Student: What is the glycine in the loop beside this site's strands? It has no side chain to grip.

Tutor: It leaves backbone accessible between an aspartate and a pair of isoleucines. The target is a BIG2 domain-containing protein from Vibrio mediterranei, and our minibinder has two helices joined by a loop. Every structure and binding outcome here is computed, not measured.

Student: The target sequence is: MTHAVLTTIQMTPALGSVAQNQAEALTAIATYSDTSSSNVTHSVAWISRDNNIVTVTSEGVLTAVREGTTAITAIKDGIISNEADVHVC

The starting binder is: MSSKEKEELKKELALLRSNKRRMEKLRKMYYEQLKTNPKLAKQIKKNIKILEEAEKAVDARIAAAEAEL

The predicted pose of the binder on its target:
């Protein structure tokens, strides 16, 4: 059995504009050193850069709260994902 | 360890160090938010703790990779 380590996390979808009081479900896909991948949406830590603009649950569901622009990221095993930029209108 | 294996380990180290630096910047941002947003302090502190644990994980991976070089 080979041991694979986490190398990247890709967040989807790439978000653009989200209306206030709307929710969006995000997905996190991990890629490992053996080139395998898996859905880690429920095992990453989800972080919003500005919780006044967007909040995100541990399940990867964001809620647009207030007009503005911020980003969401996911973290697991010492790897931080790309930022998903979100504009709330 | 082969020359190719050493180069891959060096690439992993660069990735881990870049991730660590981004985590540190994000944690500092949350400390600033604590000063200006006491209404969300509980969520901000939770995010800080998540980043502290992640930084421990990346430090462990860095130390292991450095030991192999």
């Amino acid at each position: 059995m080979t041991h694979a380590v986490l190398t990247t996390i890709q967040m989807t979808p790439a978000l653009g504009s989200v209306a206030q009081n709307q929710a969006e479900a995000l997905t996190a896909i991990a890629t490992y050193s053996d080139t395998s991948s898996s859905n880690v949406t429920h095992s990453v830590a989800w972080i919003s850069r500005d919780n006044n603009i967007v909040t995100v649950t541990s399940e990867g569901v964001l809620t647009a709260v207030r007009e503005g622009t911020t980003a969401i990221t996911a973290i697991k095993d010492g790897i931080i994902s790309n930022e998903a930029d979100v504009h709330v209108c | 360890m082969s020359s190719k294996e050493k180069e891959e380990l060096k690439k992993e180290l660069a990735l881990l160090r870049s991730n660590k630096r981004r985590m540190e910047k994000l944690r500092k941002m949350y400390y600033e938010q604590l000063k200006t947003n006491p209404k969300l302090a509980k969520q901000i502190k939770k995010n800080i703790k998540i980043l502290e644990e992640a930084e421990k994980a990346v430090d462990a991976r860095i130390a292991a990779a450095e030991a192999e070089l």

Each variant is compared with the parent, the best design so far. What about N19E with A57I? Binder Asn19 lies against target Ile79 and Ile80, hydrogen-bonding to Ile80's backbone, while Ala57 skims Asp77 and Gly78.

Tutor: Predicted affinity is much lower. No reliable pose emerges, so contacts cannot tell us which mutation is responsible.

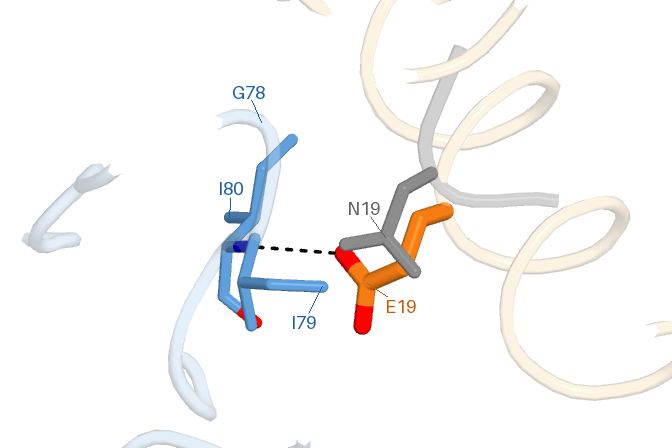
N19E near Gly78, Ile79 and Ile80, with the old side chain gray, the new one orange and target residues blue. Throughout, dashed lines are the polar contacts of just the one model drawn; only those that persist from model to model count as bonds in the text.

Student: And L15V, M23S and Y30A? Leu15 grazes target Thr7 and Ile79, Met23 covers Gly78 and Ile79, and Tyr30 meets Ile47 and bonds to Ser48's backbone.

Tutor: That variant is predicted to bind more weakly. Val15 and Ala30 lose contact, and Ser23 only brushes target Ile80. Smaller side chains probably leave hydrophobic surface uncovered.

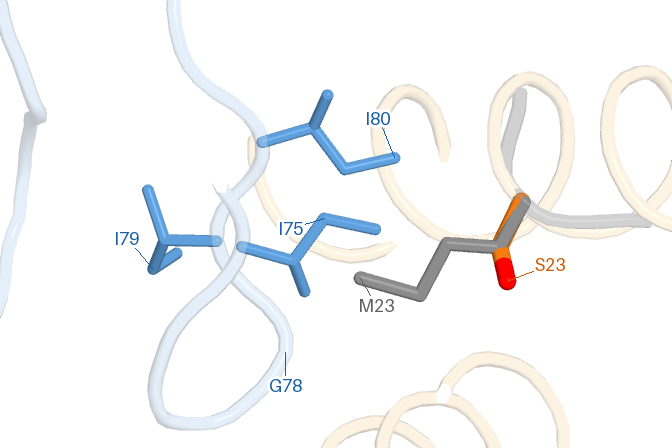
M23S near target Ile75, Gly78, Ile79 and Ile80.

Student: What about M23Y with R61I? Met23 covers that target loop, and Arg61 bonds to the backbones of target Leu6 and Asp77.

Tutor: They are predicted to destabilize the complex greatly. The pose is uncertain, though isoleucine's side chain cannot supply arginine's hydrogen bonds.

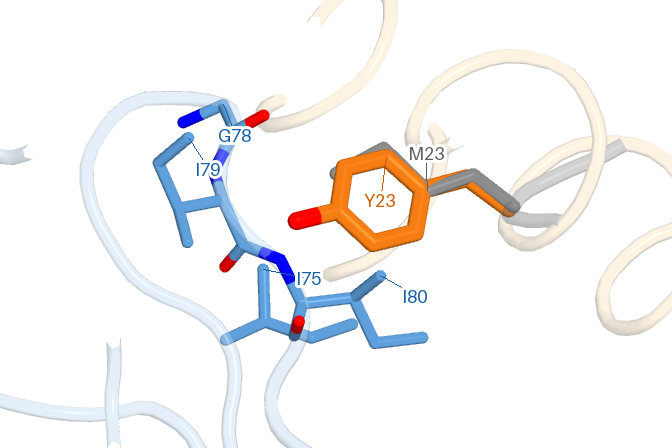
M23Y laid onto the parent's pose, near target Ile75, Gly78, Ile79 and Ile80.

Student: Take Y30F and V58T. Tyr30 contacts target Ile47 and Ser48, and Val58 rests against Gly78.

Tutor: This variant is predicted to bind much more tightly and becomes the parent. Phe30 gives up the Ser48 bond but spans target Ile47 and Arg49, while Thr58 adds a bond to Gly78's backbone. Either could help: a ring suits nonpolar surface, and a hydroxyl suits exposed backbone.

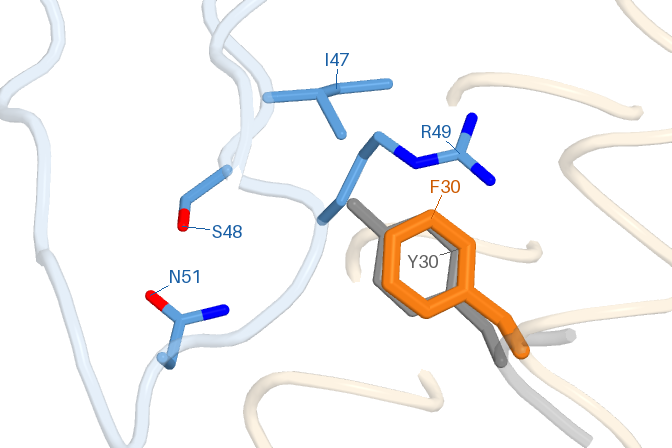
Y30F near target Ile47, Ser48 and Arg49.

Student: Then T58N with R61Q? Thr58 bonds to target Gly78, and Arg61 to Leu6 and Asp77.

Tutor: Predicted affinity is far lower. Asn58 keeps its bond, but Gln61 misses target Leu6, and binder Asn19 loses its Ile80 bond. Glutamine may lack the reach.

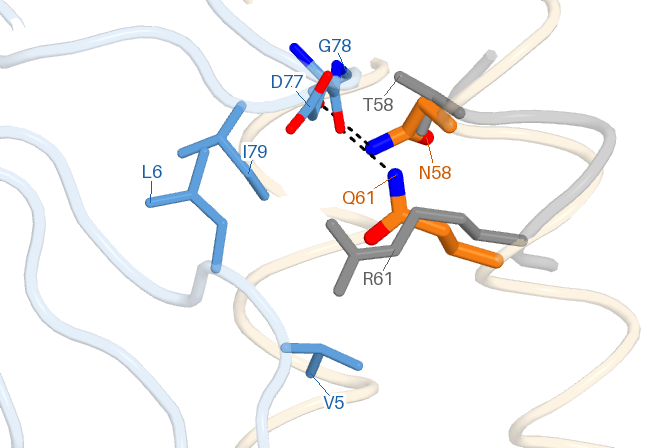
R61Q and T58N near target Leu6, Asp77 and Gly78.

Student: How about N37D, T58N and E68A? Asn37, in the binder's loop, grazes target Asn52, Thr58 bonds to Gly78, and Glu68 has no partner.

Tutor: Together they are predicted to stabilize the complex, and all carry forward. Asp37 bonds to target Asn52, perhaps because carboxylates accept hydrogen bonds well. Asn58 retains the Gly78 bond, and Ala68 stays clear. Since T58N is tolerated here, R61Q looks the likelier cause of the previous loss.

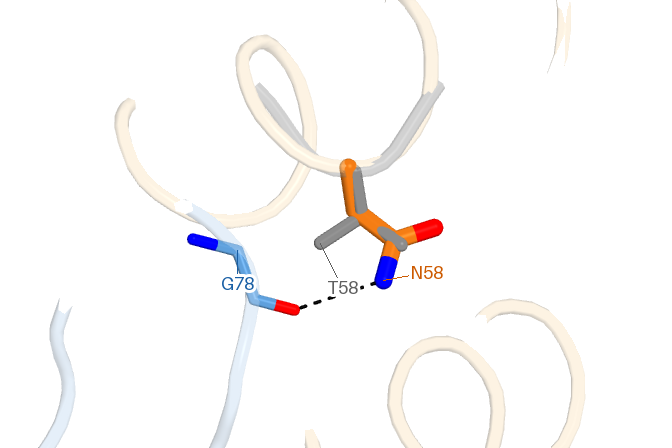
T58N beside target Gly78.

Student: Consider E8K, M29Q, Q33E and R61Y. Glu8 skims target Thr2, Met29 leans on Arg49, Gln33 bonds to Arg49's backbone, and Arg61 to those of Leu6 and Asp77.

Tutor: The variant is predicted to bind far more weakly. Gln29 gains a bond to target Arg49, but Glu33 and Tyr61 make no backbone bonds, and Lys8 merely skims Ser33. Binder Asn19's bond goes too, so lost backbone anchoring probably dominates.

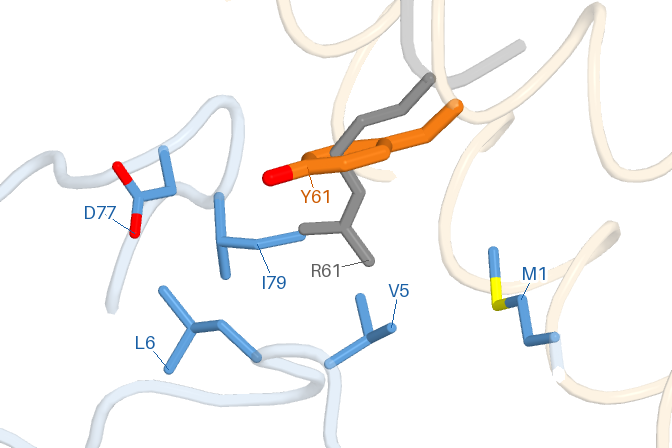
R61Y near target Leu6, Asp77 and Ile79.

Student: And N19E, R22H, I50A and N58G? Asn19 bonds to target Ile80, Arg22 to the Ile80 and Ser81 backbones, and Asn58 to Gly78. Ile50 covers Ala45 and Ile47.

Tutor: Predicted affinity is much lower. Glu19 preserves Asn19's contacts, but His22 and Gly58 lose their bonds and Ala50 hardly reaches the target's strands. Those losses may matter more than position 19.

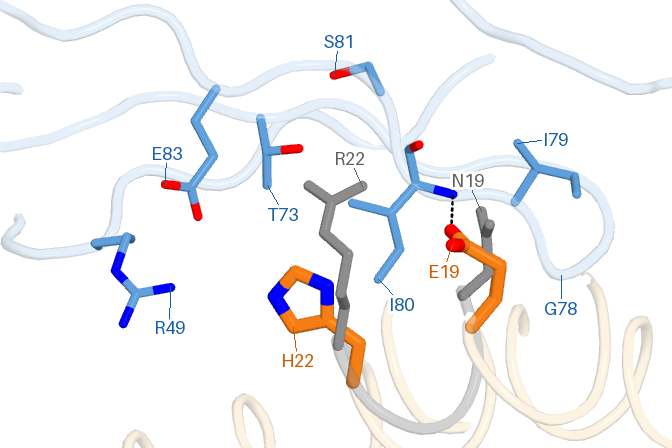
N19E and R22H near target Ile79, Ile80 and Ser81.

Student: What of N19M with F30W? Asn19 meets target Ile79 and Ile80, and Phe30 spans Ile47 and Arg49.

Tutor: The pair is predicted to destabilize the complex sharply. Met19 keeps only target Ile79, Trp30 keeps only Ile47, and binder Gln33 loses its Arg49 bond. Extra hydrophobic bulk apparently cannot replace fit.

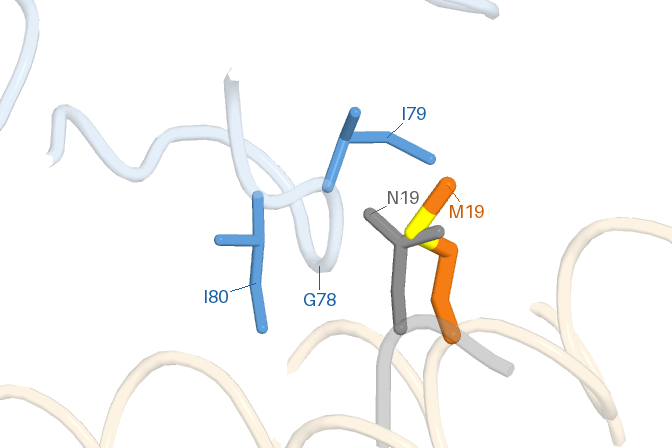
N19M near target Gly78, Ile79 and Ile80.

Student: Now N19Q, F30L, Q43E and L51V. Asn19 bonds to target Ile80, Phe30 covers Ile47 and Arg49, Gln43 meets Asn51, and Leu51 touches Ile47 and Ile75.

Tutor: This one is predicted to bind much more weakly. Gln19 stays in contact without the bond, Leu30 disengages, and Glu43 and Val51 only graze their partners. The hydrophobic patch around target Ile47 seems poorly filled.

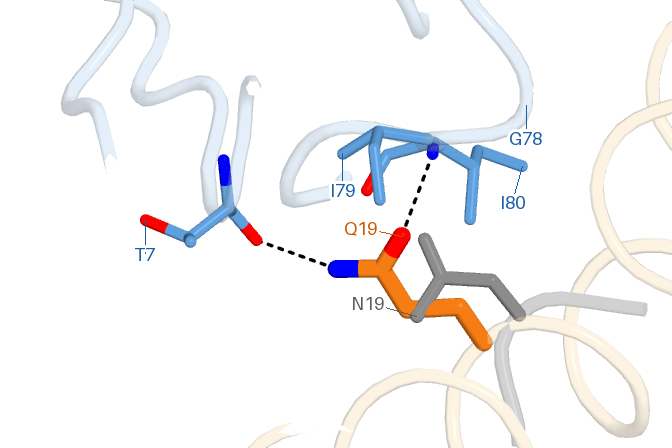
N19Q near target Thr7, Gly78, Ile79 and Ile80.

Student: Suppose L26M, F30L, A54V and R61K? Leu26 and Phe30 lean on target Arg49, Ala54 skims Ile75 and Gly78, and Arg61 bonds to Leu6 and Asp77.

Tutor: Predicted affinity is far lower, with no trustworthy pose to explain it. Lysine preserves arginine's charge, though not its broad hydrogen-bonding group.

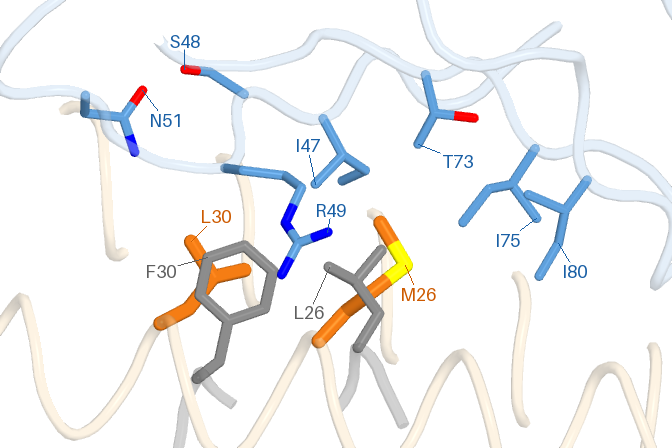
L26M and F30L near target Ile47, Arg49 and Ile80.

Student: And E12Q, M23L, L40M and A54H? Glu12 grazes target Val5, Met23 covers Gly78 and Ile80, Leu40 meets Asn51 and Asn52, and Ala54 skims Ile75 and Gly78.

Tutor: Predicted affinity is higher, making this the parent. His54 lies against target Ile75 and Lys76 and bonds to Gly78's backbone, while Leu23 adds Ile75. Met40 keeps the same partners, and Gln12 stays peripheral. Better filling around Ile75 is a plausible reason, though no mutation is isolated.

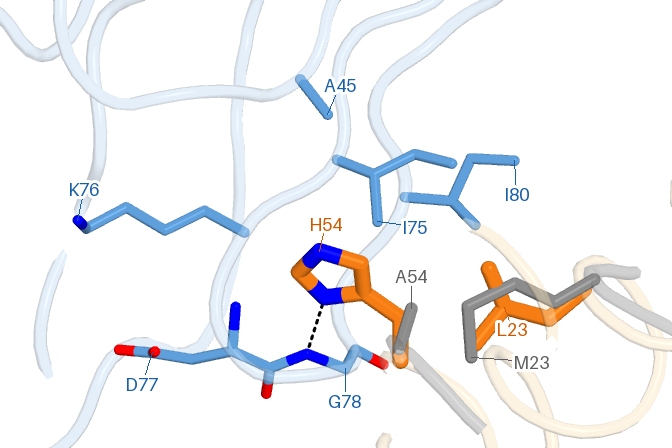
M23L and A54H near target Ile75, Lys76, Gly78 and Ile80.

Student: What about K11R and K49R? Neither binder lysine steadily touches the target.

Tutor: Predicted affinity is essentially unchanged, so the parent stays. Arg11 just brushes target Thr7, and the binder's Arg49 remains free, as one might expect of conservative surface mutations.

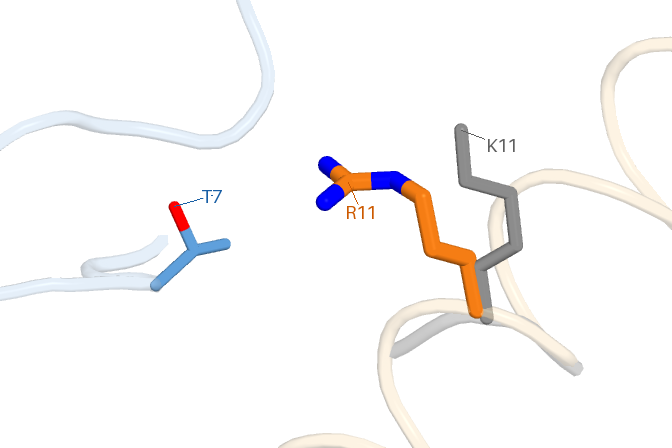
K11R near target Thr7.

Student: Take N19F, R22F, M29R and M40T. Asn19 and Arg22 bond to the backbone around target Ile80, Met29 meets Arg49, and Met40 meets Asn51 and Asn52.

Tutor: They are predicted to destabilize the complex severely. No dependable pose results, but phenyl rings cannot donate those bonds, and Arg29 might repel target Arg49.

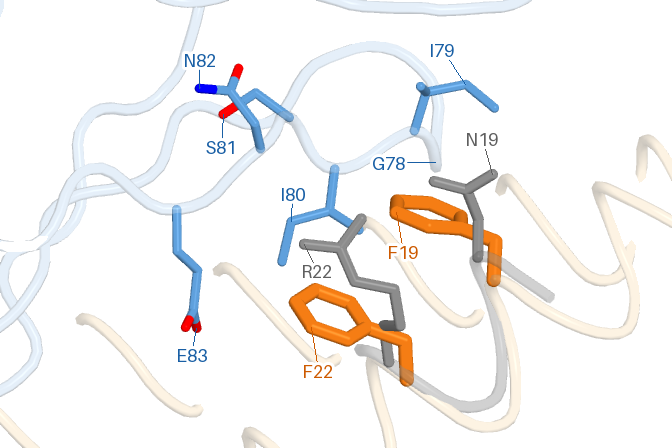
N19F and R22F laid onto the parent's pose, near target Ile79, Ile80 and Ser81.

Student: How about S3M, K6R, K10E and S18R, on the first helix with no steady target partners?

Tutor: The variant is predicted to bind about as tightly and is not kept. The new residues also stay clear, probably explaining why even a charge reversal is tolerated.

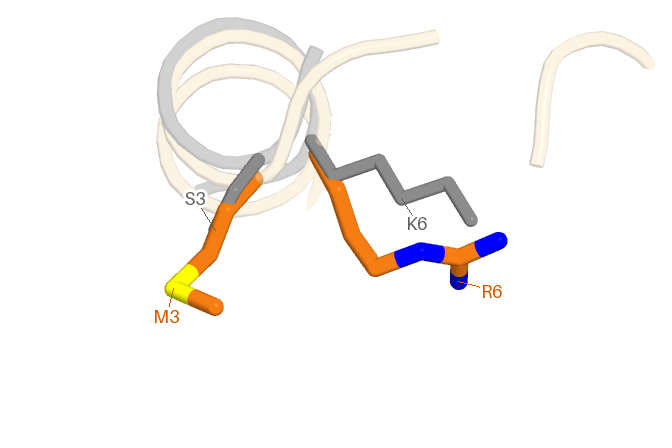
S3M and K6R, with no target residue close enough to draw.

Student: And L16Q, L26N and F30S? Leu16 grazes target Ile79, Leu26 leans on Arg49, and Phe30 spans Ile47 and Arg49.

Tutor: This variant is predicted to bind far more weakly. Gln16 and Ser30 disengage, and Asn26 makes only glancing contacts. New backbone bonds elsewhere apparently cannot repay the lost nonpolar cover.

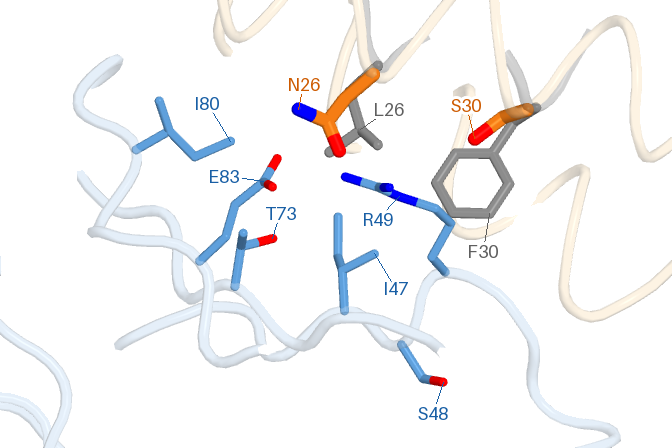
L26N and F30S near target Ile47, Arg49 and Ile80.

Student: Consider Q12L with A57I. Gln12 skims target Val5 and Ser33, and Ala57 skims Asp77 and Gly78.

Tutor: Predicted affinity hardly moves, and the parent stands. Leu12 remains peripheral, and Ile57 settles against target Asp77. Its tolerance here casts suspicion on N19E in the first variant, although the parents differ.

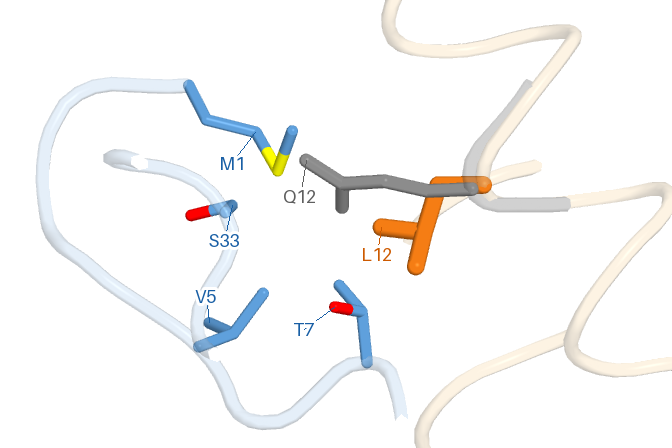
Q12L near target Met1, Val5, Thr7 and Ser33.

Student: What about R22K, L26I, M29L and M40V? Arg22 bonds to target Ile80 and Ser81, Leu26 and Met29 lean on Arg49, and Met40 meets Asn51 and Asn52.

Tutor: Predicted affinity is lower. Ile26 and Val40 keep their partners, but Lys22 loses the backbone bonds, Leu29 only grazes target Arg49, and binder Gln33 loses its bond there. Similar chemistry seemingly needs matching shape too.

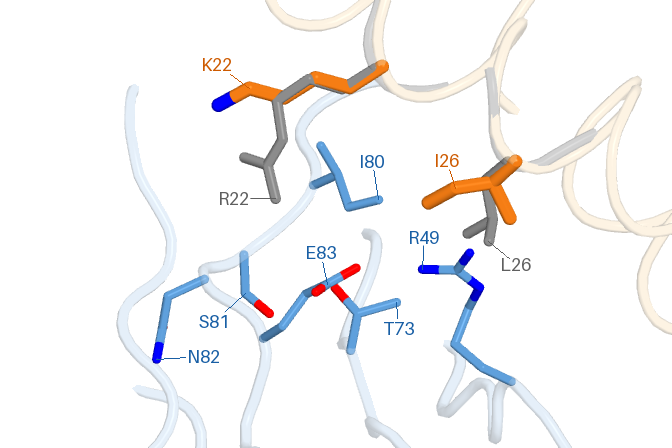
R22K and L26I near target Arg49, Ile80 and Ser81.

Student: Which design comes out best?

Tutor: The one carrying E12Q, M23L, Y30F, N37D, L40M, A54H, V58N and E68A. It is predicted to bind much more tightly than the start, with a confidently modelled interface.

Its sequence is: MSSKEKEELKKQLALLRSNKRRLEKLRKMFYEQLKTDPKMAKQIKKNIKILEEHEKANDARIAAAEAAL

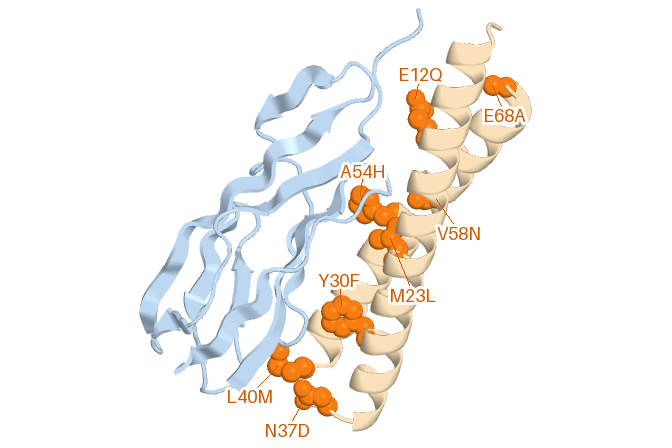
The final complex, with the target pale blue, the binder pale orange and side chains that differ from the start as orange spheres.

Student: So what does this target want?

Tutor: The predictions favor hydrogen bonds to exposed target backbone: from binder Asn19 to Ile80, Arg22 to Ile80 and Ser81, Gln33 to Arg49, His54 and Asn58 to Gly78, and Arg61 to Leu6 and Asp77.

They also favor fitted nonpolar cover, with binder Leu23 on target Ile75 and Ile80, Phe30, Ile50 and Leu51 on Ile47, and Leu26, Met29 and Phe30 along Arg49. At the edge, binder Asp37 and Met40 engage target Asn52.

They disfavor replacing binder Asn19, Arg22 or Arg61, even with close relatives, shrinking the hydrophobic contacts, or exchanging Phe30 for leucine, serine or tryptophan. Because mutations came in groups, each single-position preference remains an inference.